A phenylalanine on a strand of the target, close to an isoleucine and a histidine, is the most distinctive residue of this site. Beside the strand runs a helix bearing further isoleucines and then lysines and an arginine. The target is a DUF4783 domain-containing protein from Bacteroidota, and the sequence used may represent a single domain.

Target sequence: MKILLSFILTLIFWTSWGGADPQSFAVGKLLTSLKQGQASELASMFDENVDLLIDAEQIDFSEISQTHAEIILKSFFKRWPPQDFQLVHQGANSLSQYYRGLYKTNRGNYAVYILLKRNQDRFLVESIQFRKEK

Starting minibinder, 66 residues: QEERIRFTKEDQELFRAFLDVYLESENRADLFRRLEAYSPERREAYLRFYYRFIAVLDEDEEEEAQ

Folding the sequences together gives this model.
């Protein structure tokens, strides 16, 4: 019990006081690429295979290649150019990071859900979902 | 209207195969030449994927070349 609490406090302290750690760098790149519609920059953060969902286009692939995902996202960003992207919620532990944000366009908005998993010394996107909002 | 076109799991697998052909192609002319090698049904599906998803990217490529 006490060992578990000490472990949790250490993790919280590290993330709260860290400088240029991998989590900080990852979220910055995600925000910029989504805000500017930079499919190549976003795809550079993908694992070799990624789960990609874009519900309004009926795209729901499991384990699609990074290169295929880039093409699909490039097309999507061209047809739904982002005007803004706002981070709404985030969470992280030593093994994974979760982000939820709002992708704003002049044709409507998408809720975006991003899961990153640790792969050696980097966090790579394992899943990204664009869900059309009303 | 086109944003509600349904992709079946079979359509998704055809789309993966199309993307492989697209990636191997040098340009639009080469892509269309490669598409001629497929059955009429598959060629028609690949052309539908091209115009729905890829044509917008080729427009950008034409602008860059000019």
């Amino acid at each position: 019990m006490k060992i578990l609490l000490s472990f949790i406090l250490t993790l919280i302290f590290w993330t709260s006081w860290g400088g240029a750690d991998p989590q900080s760098f990852a979220v910055g790149k995600l925000l910029t690429s989504l805000k500017q519609g930079q499919a190549s920059e976003l795809a550079s953060m993908f694992d070799e295979n990624v789960d990609l969902l874009i519900d309004a286009e009926q795209i729901d692939f499991s384990e699609i290649s990074q290169t295929h995902a880039e093409i699909i996202l490039k097309s999507f960003f061209k047809r739904w150019p982002p005007q803004d992207f706002q981070l709404v919620h985030q969470g992280a532990n030593s093994l994974s990071q979760y982000y939820r944000g709002l992708y704003k366009t002049n044709r409507g908005n998408y809720a975006v859900y991003i899961l990153l998993k640790r792969n050696q010394d980097r966090f790579l996107v394992e899943s990204i979902q664009f869900r059309k909002e009303k | 209207q086109e944003e509600r076109i349904r992709f079946t799991k079979e359509d998704q697998e055809l789309f993966r195969a199309f993307l492989d052909v697209y990636l191997e192609s040098e340009n639009r002319a080469d892509l269309f030449r490669r598409l001629e090698a497929y059955s009429p049904e598959r060629r028609e599906a690949y052309l539908r994927f091209y115009y729905r998803f890829i044509a917008v990217l080729d427009e950008d490529e034409e602008e860059e070349a000019q």

The structures are computer models, and every effect on binding is predicted from them rather than measured. At the outset, the binder's opening loop follows target Gln58, its first helix covers target Phe61, His68, Ile71 and Ile72, and its third helix reaches target Lys74, Lys78 and Arg79. Each step mutates the binder and is compared with the baseline, the best design up to that point.

The first step puts tyrosine in place of Phe7 and lysine in place of Arg52, and predicted binding is about the same. In the loop, tyrosine rests against target Gln58 as phenylalanine does. In the third helix, the shorter lysine gives up arginine's hydrogen bond to the backbone of target Glu57 and only grazes the surface. The pair tolerates that loss, but the baseline stays as it is.

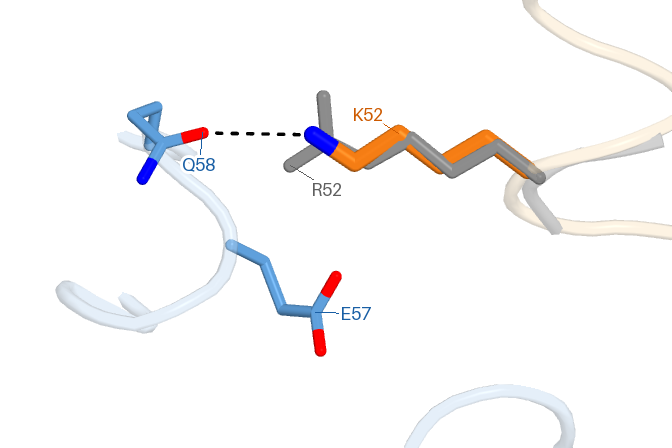
Lysine in place of Arg52 near target Glu57 and Gln58, with the old side chain gray, the new one orange and target residues blue. These views use one predicted model apiece and draw its polar contacts as dashes; the text goes by what most predictions agree on, which may be fewer bonds.

Lysine in place of Gln12, phenylalanine in place of Arg16 and leucine in place of Phe53 are together computed to be unfavorable. Lys12 still touches target Phe61, and Leu53 keeps its contacts with target Ile59 and Ser75. Phe16 loses a hydrogen bond to the backbone of target Ser62 but spreads across target Phe61, Ile64 and His68. The contacts single out no culprit.

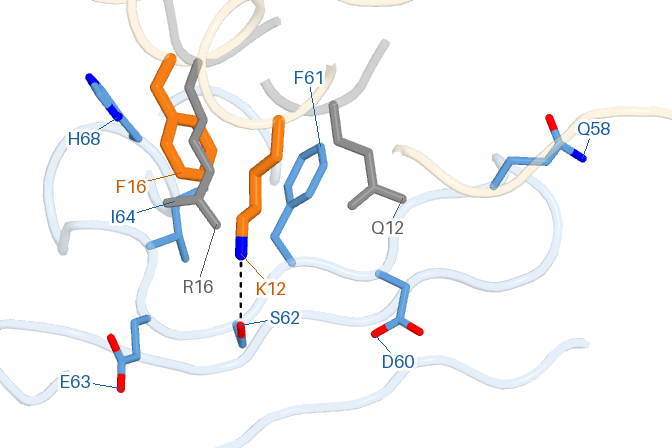
Phenylalanine in place of Arg16 and lysine in place of Gln12, near target Phe61, Ser62, Ile64 and His68.

Glutamine in place of Arg16, on its own, is predicted to strengthen binding. It leaves target Phe61 and Ser62 and settles against target His68. Elsewhere, binder Arg52 adds hydrogen bonds to target Gln58 and Arg79, and binder Phe53 meets target Glu57. A smaller, neutral side chain may suit this partly nonpolar patch and let the binder seat better. The design becomes the baseline.

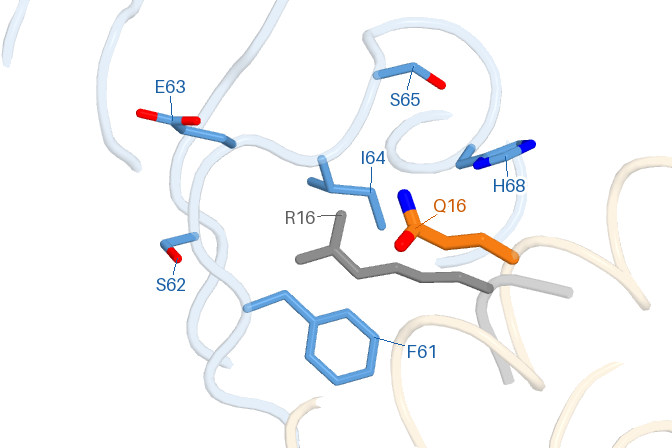
Glutamine in place of Arg16, beside target Phe61, Ser62 and His68.

With glycine in place of Phe7 and methionine in place of Arg52, the design comes out behind in the prediction. Glycine has no side chain to replace the ring, which in this baseline lies on target Phe61. Methionine cannot reproduce arginine's side-chain hydrogen bonds to target Glu57 and Gln58. Either loss could account for the result.

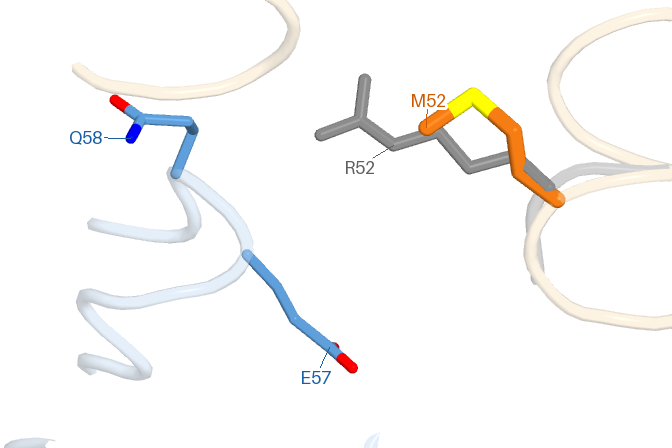
Methionine in place of Arg52, near target Glu57 and Gln58.

The next step, glutamate in place of Ala29 and isoleucine in place of Leu57, is favored by the calculation. Position 29, in the second helix, has no lasting contact with the target before or after. Ile57 stays on target Lys74 while trading Lys78 for Ser75, and binder Glu61 gains a salt bridge to Lys74. The branched side chain may adjust how the third helix sits, though its effect cannot be separated from that of Glu29. Both mutations are carried forward.

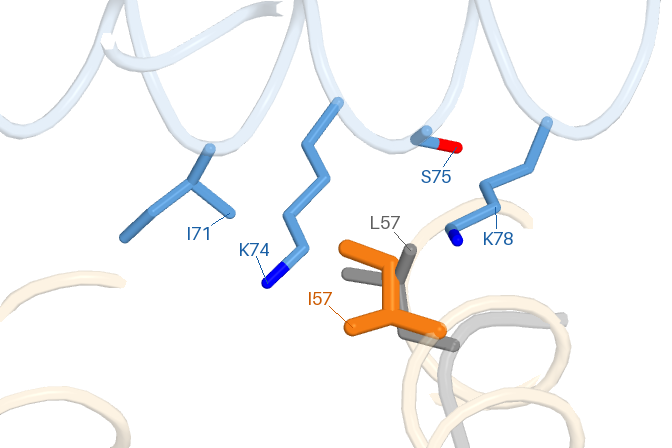
Isoleucine in place of Leu57, near target Lys74, Ser75 and Lys78.

Proline in place of Arg4 and leucine in place of Gln16 leave predicted binding essentially unchanged. Leucine extends the contact at position 16 from target His68 to Phe61 and Ile64, while proline gives up a faint touch on target Gln58. Binder Arg6 loses a salt bridge to target Asp55, and binder Arg52 its bond to target Arg79. Gains and losses may cancel, and neither mutation is kept.

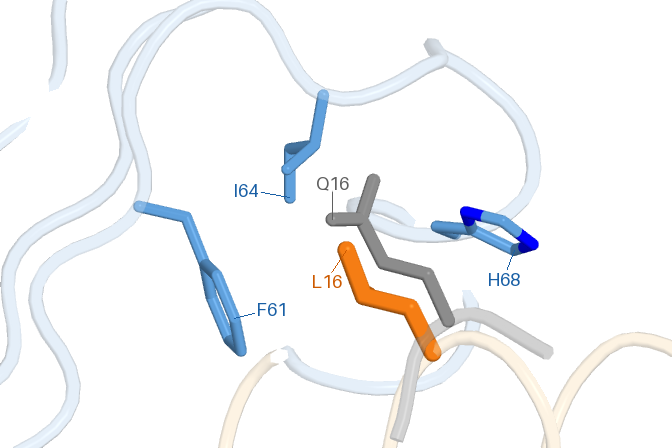
Leucine in place of Gln16, among target Phe61, Ile64 and His68.

Proline in place of Lys9, arginine in place of Glu13 and leucine in place of Gln16 come out ahead in the prediction. Leu16 again covers target Phe61, Ile64 and His68, a sensible setting for a nonpolar side chain. Positions 9 and 13 make no steady target contact, though proline may help to start the first helix. Since leucine brings no net gain alongside Pro4, the credit belongs to the combination, and all three mutations enter the baseline.

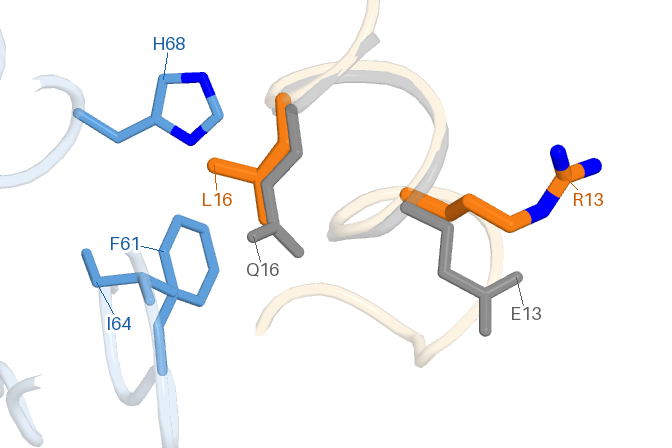
Leucine in place of Gln16 and arginine in place of Glu13, with target Phe61, Ile64 and His68.

Aspartate in place of Phe7 is predicted to weaken binding. The ring lies against target Gln58 and Phe61, whereas the short, charged aspartate holds on to neither. Binder Arg52 also loses its hydrogen bond to Gln58. Together with the tyrosine and glycine variants, this suggests that an aromatic ring here helps anchor the loop.

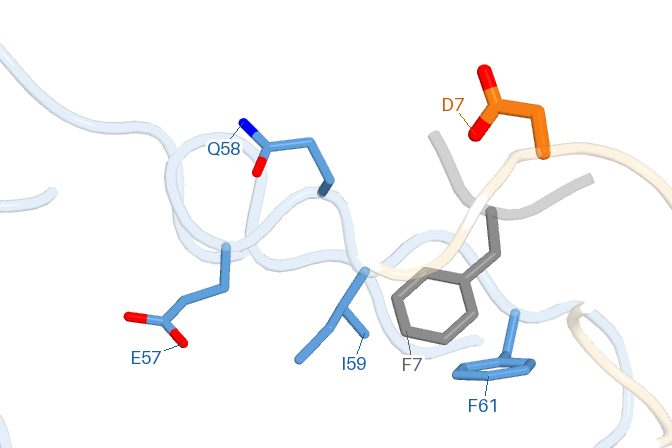
Aspartate in place of Phe7, near target Gln58 and Phe61.

Serine in place of Ile5, glutamate in place of Leu16 and glutamine in place of Val56 are strongly disfavored by the calculation. Ser5 actually sits closer against target Gln58. However, Glu16 abandons target Phe61 and Ile64, retaining only His68, and Gln56 keeps target Lys78 but loses Arg79. Weaker nonpolar packing from both helices is a plausible cause, with the shares unknown.

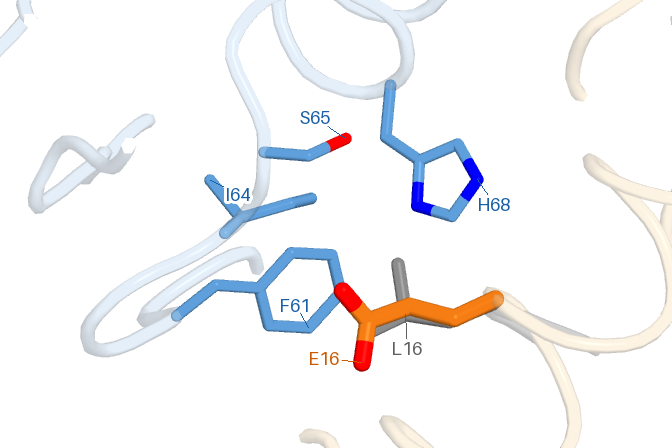
Glutamate in place of Leu16, near target Phe61, Ile64 and His68.

Asparagine in place of Gln12 is computed to be unfavorable. The side chain, shorter by one carbon, still touches target Phe61, but binder Phe7 and Arg52 both lose their hold on target Gln58. Glutamine's length may help keep the neighboring parts of the interface in position.

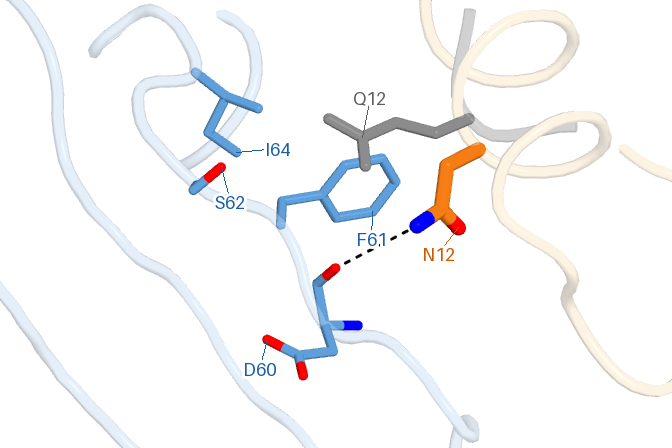
Asparagine in place of Gln12, beside target Phe61 and Ser62.

A design with tyrosine in place of Arg6, serine in place of Leu23 and tyrosine in place of Val56 comes out far behind in the prediction. Tyr6 cannot form the salt bridge that arginine now makes with target Asp60. Ser23, small and polar, scarcely reaches target Thr67 and Ile71, which leucine covers. Tyr56 preserves the contacts with target Lys78 and Arg79, so the visible damage lies mainly at the other two positions, although its bulk may also matter.

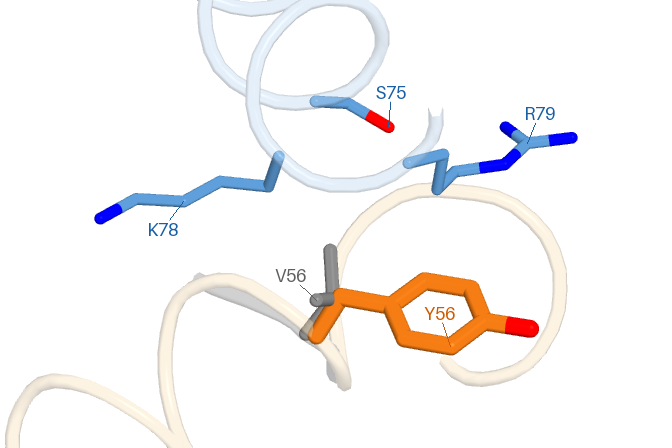
Tyrosine in place of Val56, near target Ser75, Lys78 and Arg79.

The calculation disfavors lysine in place of Leu16. Lysine stays against target Ile64 and His68 but loses Phe61, and the hydrogen bond from binder Arg52 to target Gln58 disappears. As arginine also fares worse than glutamine here, the patch appears to prefer an uncharged partner.

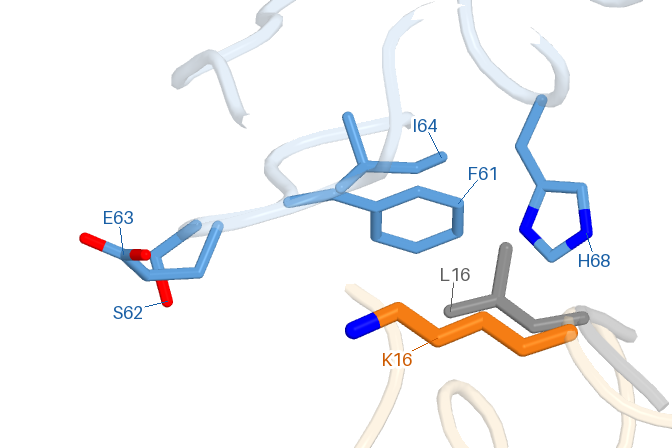
Lysine in place of Leu16, near target Phe61, Ile64 and His68.

Tyrosine in place of Glu3 and isoleucine in place of Leu23 are predicted to weaken binding. Position 3 stays clear of the target in both designs, and Ile23 meets target Thr67 and Ile71 just as leucine does. Binder Phe53 slips off target Glu57, but otherwise the contacts offer little explanation.

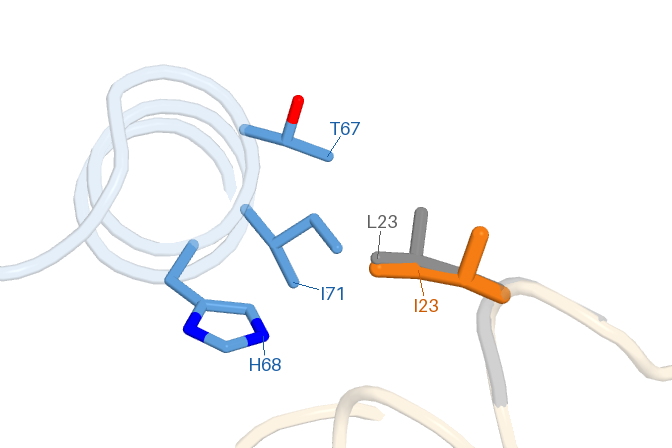
Isoleucine in place of Leu23, against target Thr67 and Ile71.

Glutamine in place of Ile57 comes out behind in the prediction. It remains on target Lys74 and gains a hydrogen bond to the backbone of target Ile71, but no longer lies against target Ser75. The new bond apparently does not repay the loss of a compact nonpolar side chain, perhaps because an amide must shed water to enter the interface.

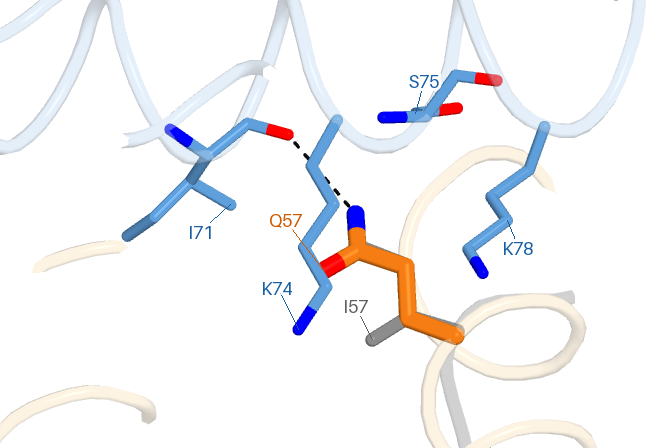
Glutamine in place of Ile57, near target Ile71, Lys74 and Ser75.

Glutamine in place of Ile5, tyrosine in place of Phe15 and glutamate in place of Ile57 are computed to be highly unfavorable. The model finds no reliable arrangement of the complex, so the new contacts cannot be read. In the baseline, Ile5 only brushes target Gln58, Phe15 lies against target Phe61 and Ile72, and Ile57 against target Lys74 and Ser75. Adding a hydroxyl and a charge at the latter two positions could disrupt their packing.

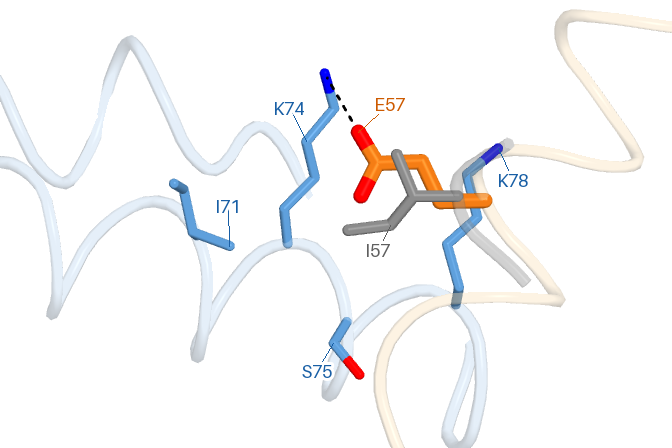
Glutamate in place of Ile57, with target Lys74 and Ser75, in an uncertain pose.

With glutamate in place of Arg6 and alanine in place of Leu23, binding is predicted to weaken. Glutamate removes the salt bridge to target Asp60 and carries the same charge as that former partner. Alanine is too short to cover target Thr67 and Ile71. Binder Arg52 also loses its hydrogen bonds to target Glu57 and Gln58, so the disturbance extends beyond the mutated positions.

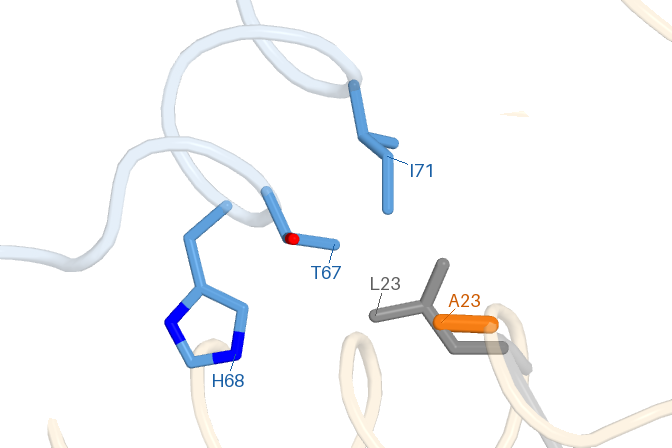
Alanine in place of Leu23, near target Thr67 and Ile71.

Tyrosine in place of Ile5 and tyrosine in place of Glu61 are disfavored by the calculation. Binder Tyr5 and Phe7 gain backbone hydrogen bonds to target Gln58, but binder Tyr61 loses the salt bridge to target Lys74, and binder Asp60 packs less closely with target Lys78. The loop's gains seem insufficient to offset a looser third helix.

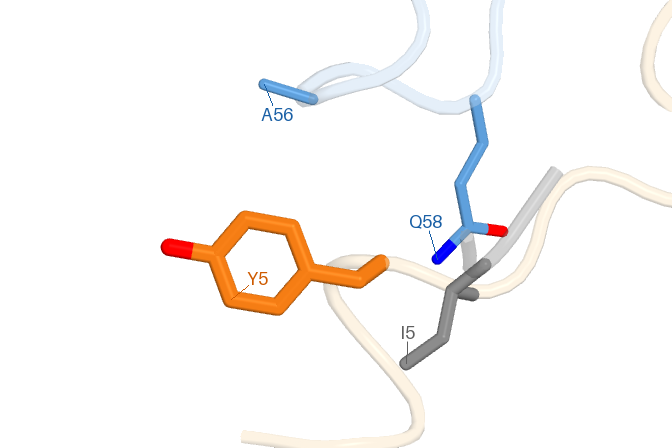
Tyrosine in place of Ile5 near target Ala56 and Gln58, with the old binder laid onto the new pose.

The best design overall is the baseline from the seventh step, which differs from the start at Pro9, Arg13, Leu16, Glu29 and Ile57. It comes out far ahead of the starting design in the prediction, with a confidently modelled interface.

Final sequence: QEERIRFTPEDQRLFLAFLDVYLESENREDLFRRLEAYSPERREAYLRFYYRFIAVIDEDEEEEAQ

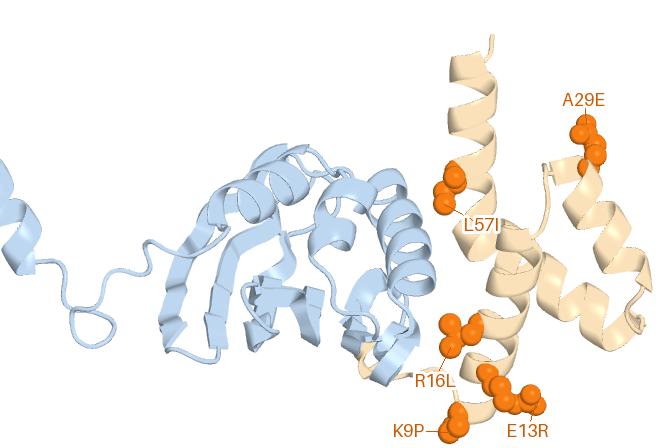
The whole final complex, with the target pale blue, the binder pale orange and side chains that differ from the start as orange spheres.

Against this target, the predictions favor a largely nonpolar cover for the region around its Phe61. The binder supplies an aromatic ring at position 7, glutamine at 12 and an uncharged residue at 16, leucine in the best design. Binder Phe15, Leu19, Tyr22 and Leu23 continue the cover onto the target helix, and binder Asp20 hydrogen bonds to target His68, although none of these is tested alone. In the third helix, the favored design holds Phe53 against target Ile59 and compact nonpolar side chains at 56 and 57 against the stretch from target Lys74 to Arg79.

Charges fit best around the edges: binder Arg6 with target Asp60, binder Arg52 near target Glu57 and Gln58, and binder Asp60 and Glu61 with target Lys78 and Lys74, respectively. The calculations argue against a charge at binder position 16, losing the ring at 7, shortening Gln12 or making 57 polar. Less directly, since other mutations accompany them, they also discourage shrinking Leu23 and breaking the peripheral salt bridges.